# Tuning a nanobody against a thiol:disulfide interchange protein

The starting design is a 116-residue nanobody (VHH) that sits against loops and helices of a thiol:disulfide interchange protein from Moraxellaceae. All structures and binding changes described here are computed predictions, not laboratory measurements.

Target sequence: MDFNELPFQHAIEFKQGDGSRQLAVFSDPECPYCQRLESELAKLDNVSIHVFQFPLTQLHPNADRITRKIWCSPDRAAAWRDYLIQQIEPDNSADCENPVEANIQLGQVLGVNGTPTLMLSNGKLIAGVASADEIAALLA

Starting binder: QLQLVESGGGLVQAGGSMRLSCAASGTISGAEVGWHRQAPGKQRELVAKIFEDSTKYDDSVKGRFTISRDNTKNTVYLQMNSLKVEDTAVYYCAAFLGFSIKDLYWGQGTQVTVSS

Folding the sequences together gives this model.
Amino acid sequence: MDFNELPFQHAIEFKQGDGSRQLAVFSDPECPYCQRLESELAKLDNVSIHVFQFPLTQLHPNADRITRKIWCSPDRAAAWRDYLIQQIEPDNSADCENPVEANIQLGQVLGVNGTPTLMLSNGKLIAGVASADEIAALLA
Amino acid sequence: QLQLVESGGGLVQAGGSMRLSCAASGTISGAEVGWHRQAPGKQRELVAKIFEDSTKYDDSVKGRFTISRDNTKNTVYLQMNSLKVEDTAVYYCAAFLGFSIKDLYWGQGTQVTVSS
């Protein structure tokens, strides 16, 4: 599957600077590596970041509820970073239609075996945490 | 393949204390390690987890349970104080050593029974 074929309607969108570079991320809000990565992603400039929520519910049972609450929030981008960086849980019933099941299936099709996983615009998958400088170099 | 062995469970009176140990067959210094529990007829739930120096607890155990790690012994502990009958469960240790689901390991479990 090419990067441009990703179902971006199922992602949480972050446009930073002019948004000229593209990055997709499969991420679990309860994963400490994902939480660390989110702080680094926030430092990037001139990038569009597409976060596909990918809860590892066997390891993190609360991630299912948290991902649903975030998706049902009026400002999903703010809710995502509020949770991952500041541990602020959204205040809603998580009662909306959400793409979490589809994101899990997408990750399985793409070979995403864990979180965080970055997908570059050339389709390359990179597992694990990277610094903002390392990610910026990968986006060049 | 990493092996995890829990020990320290048993019978304890309400209000008592107990310490569980999770011994790993290899290094877990970079791992996310958690204690989960499963009471009869209920789903397995996370009790406490530790990653590097960061700890998190379920609200039902906060202030009563303490998770800690000794990397020189490849062992994680759960100190359980002020035990309640509701804490009765099989307690499982889980370790996540990487970024893949294949790097998730579970112990066999140890029974904790809290009598009134």

Numbering is sequential along each chain, with no antibody scheme applied. In the binder's CDR1, Glu32 meets target Pro32 and His60. In CDR2, Phe51 rests on target Pro32 and Tyr33, while Glu52 pairs with target Arg36. CDR3 covers target Leu56 and Leu59 and makes backbone hydrogen bonds to target Asn113 and Gly114.

## Trial 1: Glu32Tyr and Lys56Arg

Q: Binder Glu32 lies against target Pro32 and hydrogen-bonds to His60, while binder Lys56 grazes target Glu30. Should I worry that Glu32Tyr with Lys56Arg might harm binding?

A: Yes, binding is predicted to worsen. The variant cannot be placed reliably on the target. Losing the glutamate's hydrogen bond may be responsible, but the two mutations are not separated.

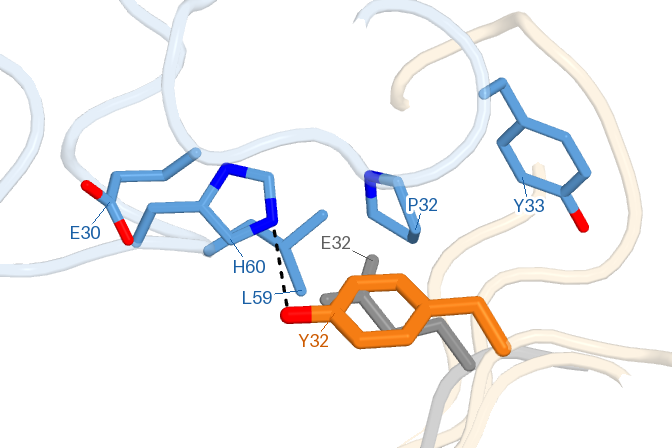
Glu32Tyr near target Pro32 and His60, with the old side chain gray, the new one orange and target residues blue. Each close-up shows one of several predicted models, with close polar atoms joined by dashes; only those that persist from model to model count as bonds in the text.

## Trial 2: Glu32Arg and Phe99Ser

Q: Binder Glu32 bonds to target His60, and binder Phe99 touches target Tyr33 and Gly128. How does Glu32Arg with Phe99Ser compare with the running best?

A: It probably underperforms, and no dependable binding position emerges. Either the charge reversal or the loss of the ring could be the cause.

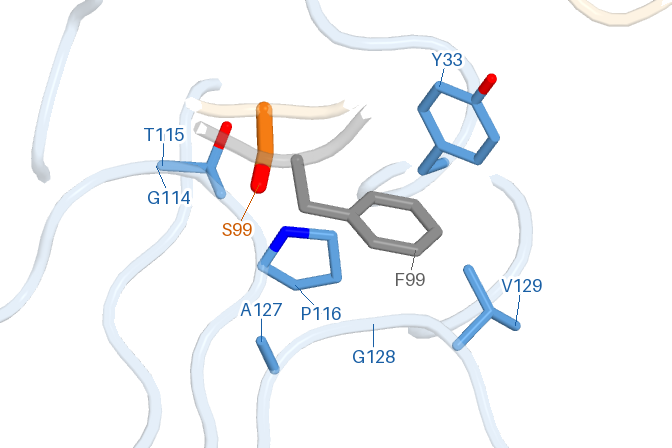
Phe99Ser, overlaid on the earlier design's pose, near target Tyr33, Gly114 and Gly128.

## Trial 3: Ser100Gly

Q: Ser100 in CDR3 only brushes target Asn113 and Gly114. How would Ser100Gly change the interaction?

A: It is predicted to weaken it, leaving the binder's placement uncertain. Such light contacts hardly explain the loss, though glycine may make the loop too flexible.

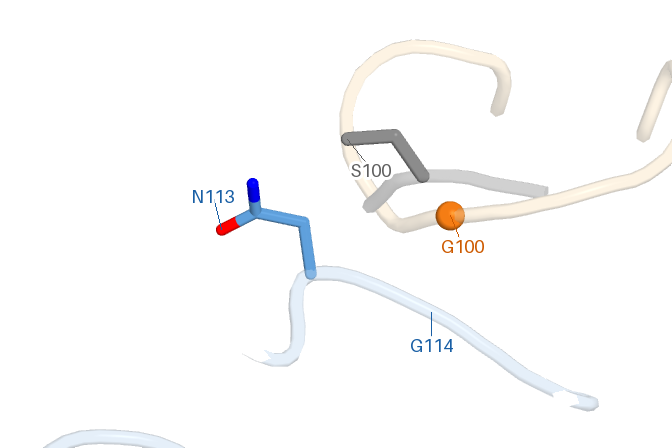
Ser100Gly beside target Asn113 and Gly114.

## Trial 4: Phe51Ile

Q: Phe51 in CDR2 rests on target Pro32 and Tyr33. Is Phe51Ile likely to reinforce the interaction?

A: No, it is expected to undermine it, and the modelled complex becomes unreliable. A flat ring probably fits against proline and tyrosine better than a branched side chain does.

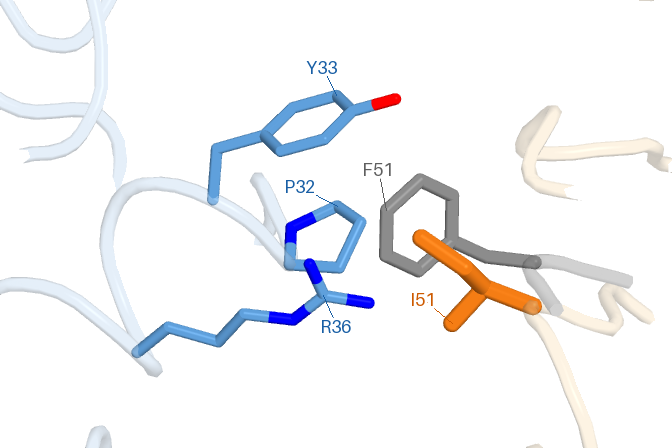
Phe51Ile near target Pro32, Tyr33 and Arg36.

## Trial 5: Phe99Tyr

Q: Phe99 in CDR3 touches target Tyr33 and Gly128 and shares a backbone hydrogen bond with Gly114. Would you expect Phe99Tyr to loosen the binder's hold?

A: No, the predicted hold is about the same, so the starting design remains the running best. Tyrosine keeps the packing, adds target Ala127 and moves the backbone bond to target Thr115. The extra hydroxyl seems merely tolerated.

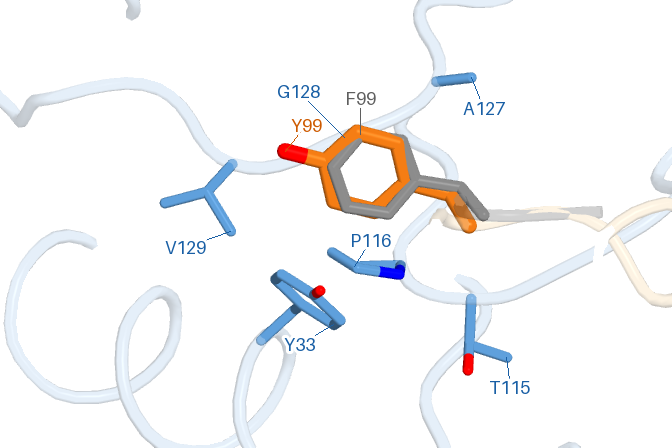
Phe99Tyr among target Tyr33, Thr115, Ala127 and Gly128.

## Trial 6: Ser100Asn

Q: Binder Ser100 skims target Asn113 and Gly114. I'm worried Ser100Asn might wreck binding. Should I be?

A: No, it is predicted to enhance binding, and this becomes the running best. Asparagine skims the same residues, so the contacts do not explain the gain. It may favor a useful loop shape.

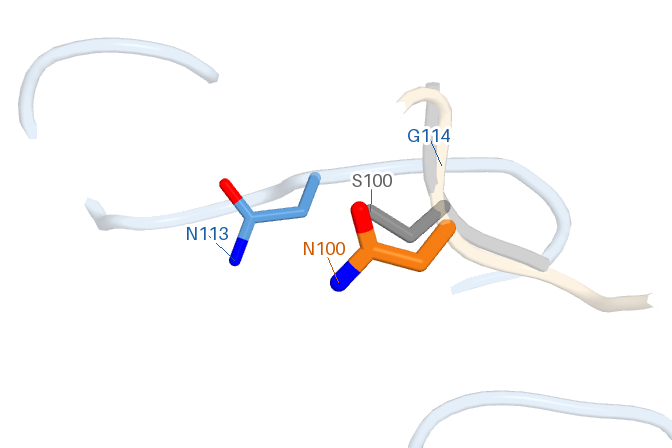
Ser100Asn next to target Asn113 and Gly114.

## Trial 7: Glu32Asp and Asn100Ser

Q: Binder Glu32 engages target Pro32 and His60, and binder Asn100 lightly touches target Asn113 and Gly114. How does Glu32Asp with Asn100Ser measure up to the running best?

A: It probably falls far short, with no trustworthy pose. Restoring serine undoes the previous gain, and the shorter aspartate may struggle to reach target His60.

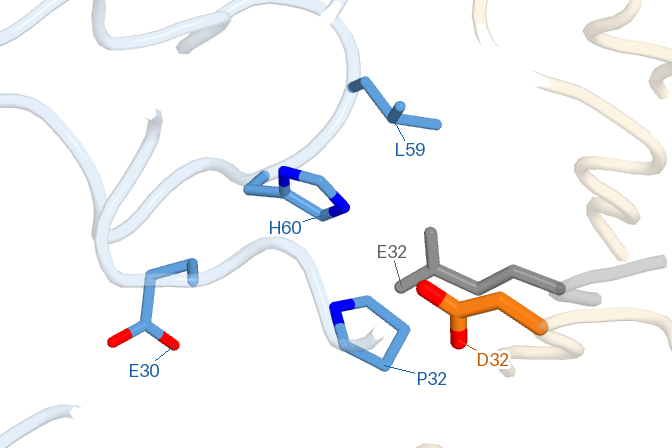
Glu32Asp near target Pro32, Leu59 and His60.

## Trial 8: Phe96Arg

Q: In the running best, Phe96 of CDR3 leans on target Leu59. What would Phe96Arg do to the interaction?

A: It is predicted to strengthen it, and the mutation is carried forward. Arginine keeps target Leu59, reaches Tyr33 and hydrogen-bonds to the Thr115 backbone. Binder Phe99 and Ile101 also gain contacts with target Pro116 and Gly114, respectively. Arginine's long stem probably preserves the packing while its tip adds a polar anchor.

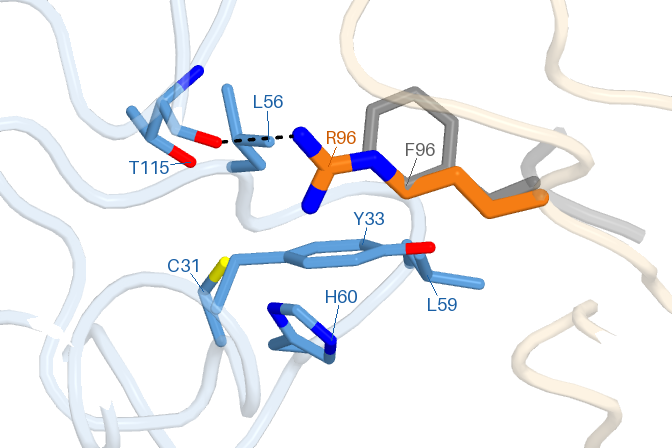
Phe96Arg among target Tyr33, Leu59 and Thr115.

## Trial 9: Phe99His

Q: Binder Phe99 now lies against target Pro116 and Gly128. Is the interaction likely to be reinforced by Phe99His?

A: No, it is predicted to stay much as it is, and the mutation is not kept. Histidine touches target Gly114, Ala127 and Gly128 and forms a backbone bond with Thr115. Such bonds need no particular side chain, which may explain the tolerance.

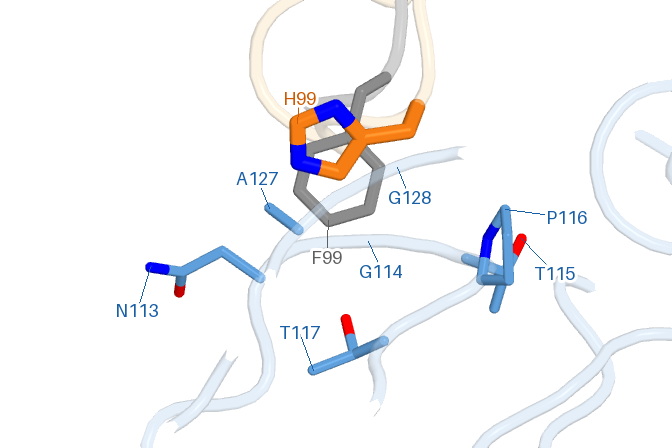
Phe99His near target Gly114, Thr115, Ala127 and Gly128.

## Trial 10: Phe99Thr and Asn100His

Q: Binder Phe99 contacts target Pro116 and Gly128, while binder Asn100 grazes target Asn113. Would you expect Phe99Thr with Asn100His to loosen the hold?

A: No, the modelled hold tightens, and both mutations join the running best. Thr99 fits against target Tyr33, Thr115 and Gly128, with a backbone bond to Thr115, and His100 settles on target Asn113. Binder His36 loses contact with target Leu59, as does binder Ile101 with target Leu56 and Gly114. A closer fit along the target loop may outweigh those losses, but neither mutation can be credited alone.

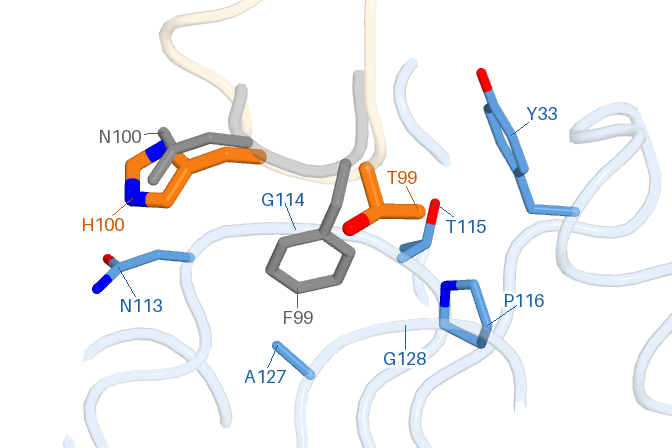
Phe99Thr and Asn100His near target Tyr33, Asn113, Thr115 and Gly128.

## Trial 11: Glu52Asp and Lys56Arg

Q: In CDR2, Glu52 forms a salt bridge with target Arg36, and Lys56 now forms one with target Glu30 and hydrogen-bonds to Tyr83. Should I worry about Glu52Asp with Lys56Arg?

A: Yes, binding is predicted to worsen. Those bonds all survive, although binder His36 loses its contact with target Pro61. Since the charges are unchanged, the altered lengths and shapes may be nudging the binder out of position.

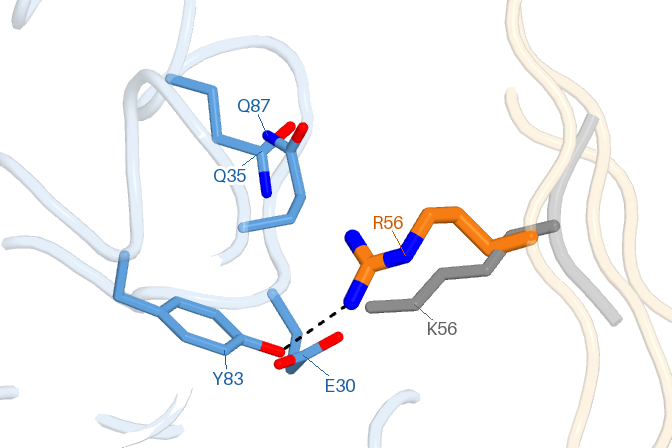
Lys56Arg near target Glu30 and Tyr83.

## Trial 12: Arg96Tyr

Q: Binder Arg96 lies against target Tyr33 and Leu59 and hydrogen-bonds to the backbone and side chain of Thr115. How does Arg96Tyr compare with the running best?

A: It probably underperforms by a wide margin. Tyrosine contacts target Leu56 and Leu59 but gives up Tyr33 and Thr115. The backbone of binder Gly30 gains a bond to target Tyr33, apparently too little to replace the polar anchor.

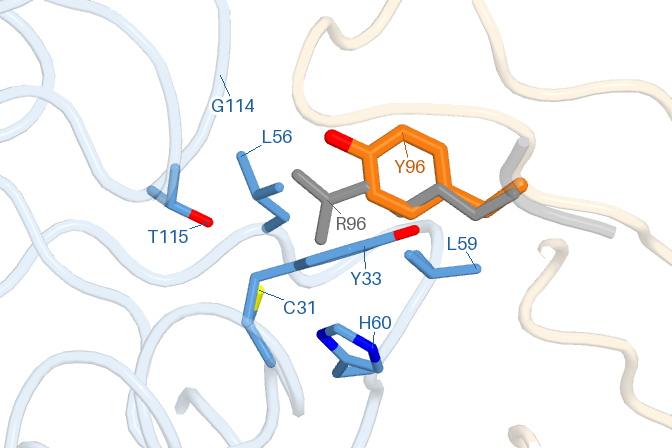
Arg96Tyr among target Tyr33, Leu56, Leu59 and Thr115.

## Trial 13: Arg96Gly and Leu104Tyr

Q: In CDR3, Arg96 spans target Tyr33, Leu59 and Thr115, and Leu104 also touches target Leu59. How would Arg96Gly with Leu104Tyr change the interaction?

A: Little change is predicted, and the running best stays. Gly96 makes no stable contact, but Tyr104 rests on target Leu59 and hydrogen-bonds to its backbone, while binder Ile101 regains target Leu56. These additions may offset the missing arginine.

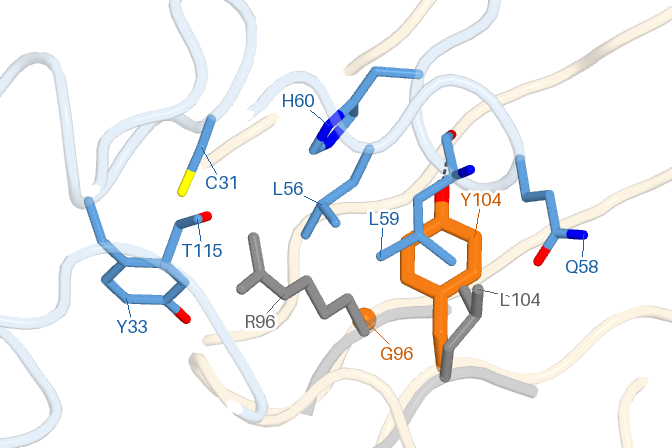
Arg96Gly and Leu104Tyr near target Tyr33, Leu56, Leu59 and Thr115.

## Trial 14: Glu32Asp

Q: Binder Glu32 still sits against target Pro32 and hydrogen-bonds to His60. Is Glu32Asp alone likely to reinforce the interaction?

A: No, it is expected to undermine it severely, and no convincing pose remains. Aspartate keeps the charge but is one carbon shorter, which suggests that reach matters here.

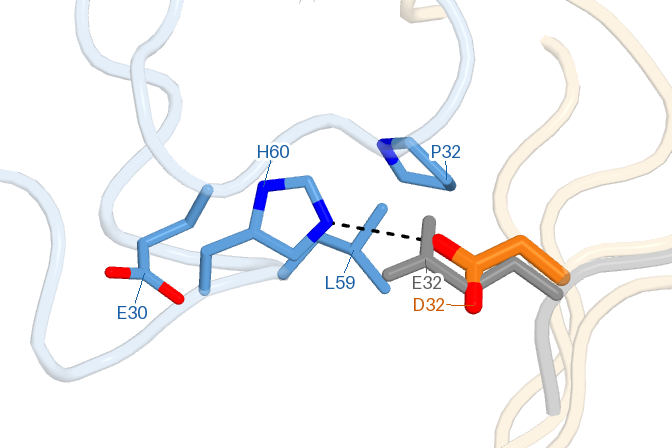
Glu32Asp beside target Glu30, Pro32 and His60.

## Trial 15: Arg96Ala

Q: Binder Arg96 touches target Tyr33 and Leu59 and bonds to Thr115. Would you expect Arg96Ala to loosen the hold?

A: Yes, the predicted hold loosens. Alanine scarcely reaches target Leu59, although binder Gly30 gains a backbone bond to target Tyr33. Losing the anchor probably explains the drop. Tyrosine fares worse still, perhaps because its bulk also fits poorly.

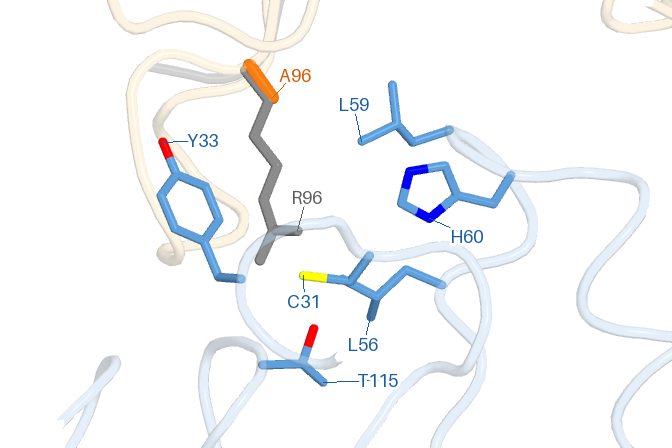
Arg96Ala near target Tyr33, Leu59 and Thr115.

## Trial 16: His100Asn and Ile101Leu

Q: His100 and Ile101 in CDR3 both lie against target Asn113, and Ile101 shares a backbone bond with it. Should I fear that His100Asn with Ile101Leu will spoil binding?

A: No, the pair is predicted to enhance it and becomes the running best. Asn100 only brushes target Asn113, and binder His36 loses target Pro61. Leu101, however, keeps the backbone bond and contacts target Leu56, Asn113 and Gly114. Leucine's shape may fill this spot better, though its effect is not isolated.

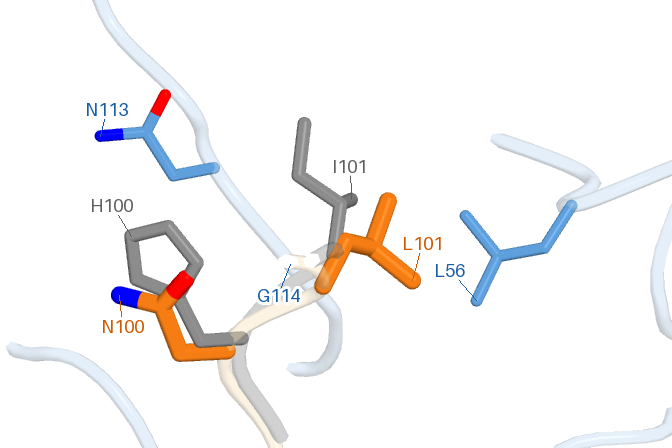
Ile101Leu and His100Asn beside target Leu56, Asn113 and Gly114.

## Trial 17: Glu52Ile and Gly98His

Q: Binder Glu52 pairs with target Arg36, and Gly98 in CDR3 grazes target Tyr33. How does Glu52Ile with Gly98His fare against the running best?

A: It probably does far worse, and its placement is unreliable. Isoleucine cannot form the salt bridge, and histidine may crowd target Tyr33 or distort the loop. Either could account for the loss.

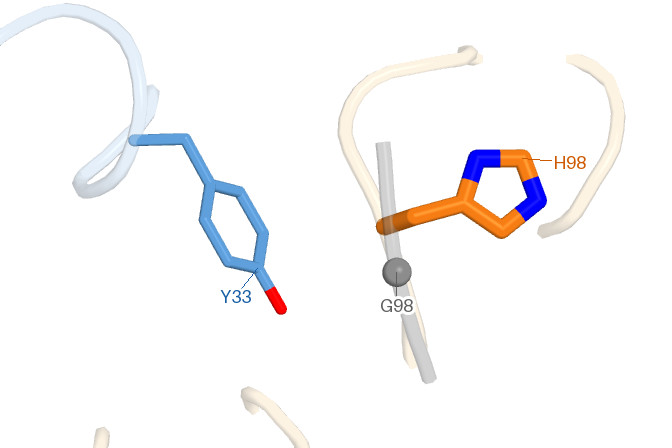
Gly98His, overlaid on the earlier design's pose, beside target Tyr33.

## The resulting design

The best design overall comes from trial 16. It carries Phe96Arg, Phe99Thr, Ser100Asn and Ile101Leu, all in CDR3. Its interface is modelled with confidence, and it is predicted to bind far better than the starting design.

Final binder: QLQLVESGGGLVQAGGSMRLSCAASGTISGAEVGWHRQAPGKQRELVAKIFEDSTKYDDSVKGRFTISRDNTKNTVYLQMNSLKVEDTAVYYCAARLGTNLKDLYWGQGTQVTVSS

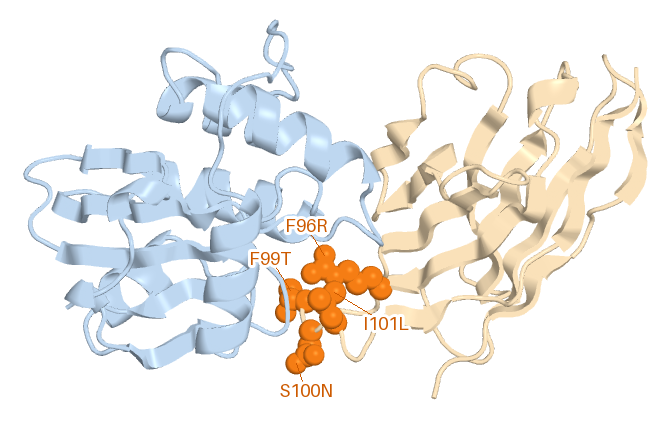
The final complex, with the target pale blue, the binder pale orange and side chains that differ from the start as orange spheres.

## What this target wants from a binder

The predictions favor glutamate at binder position 32, long enough to reach target His60, and an aromatic ring at 51 against target Pro32 and Tyr33. They also favor keeping binder Glu52 and Lys56 opposite target Arg36 and Glu30.

In CDR3, arginine does best at 96, combining packing with hydrogen bonds to target Thr115, although glycine there paired with binder Tyr104 does about as well. Position 99 accepts several side chains. The favored combination is Thr99, Asn100 and Leu101, which makes backbone bonds to target Asn113 and Thr115 and covers Leu56.

The predictions argue against aspartate at 32, isoleucine at 51, tyrosine or alanine at 96, and glycine at 100. Even swaps that preserve charge deserve caution, because length and shape appear to matter too.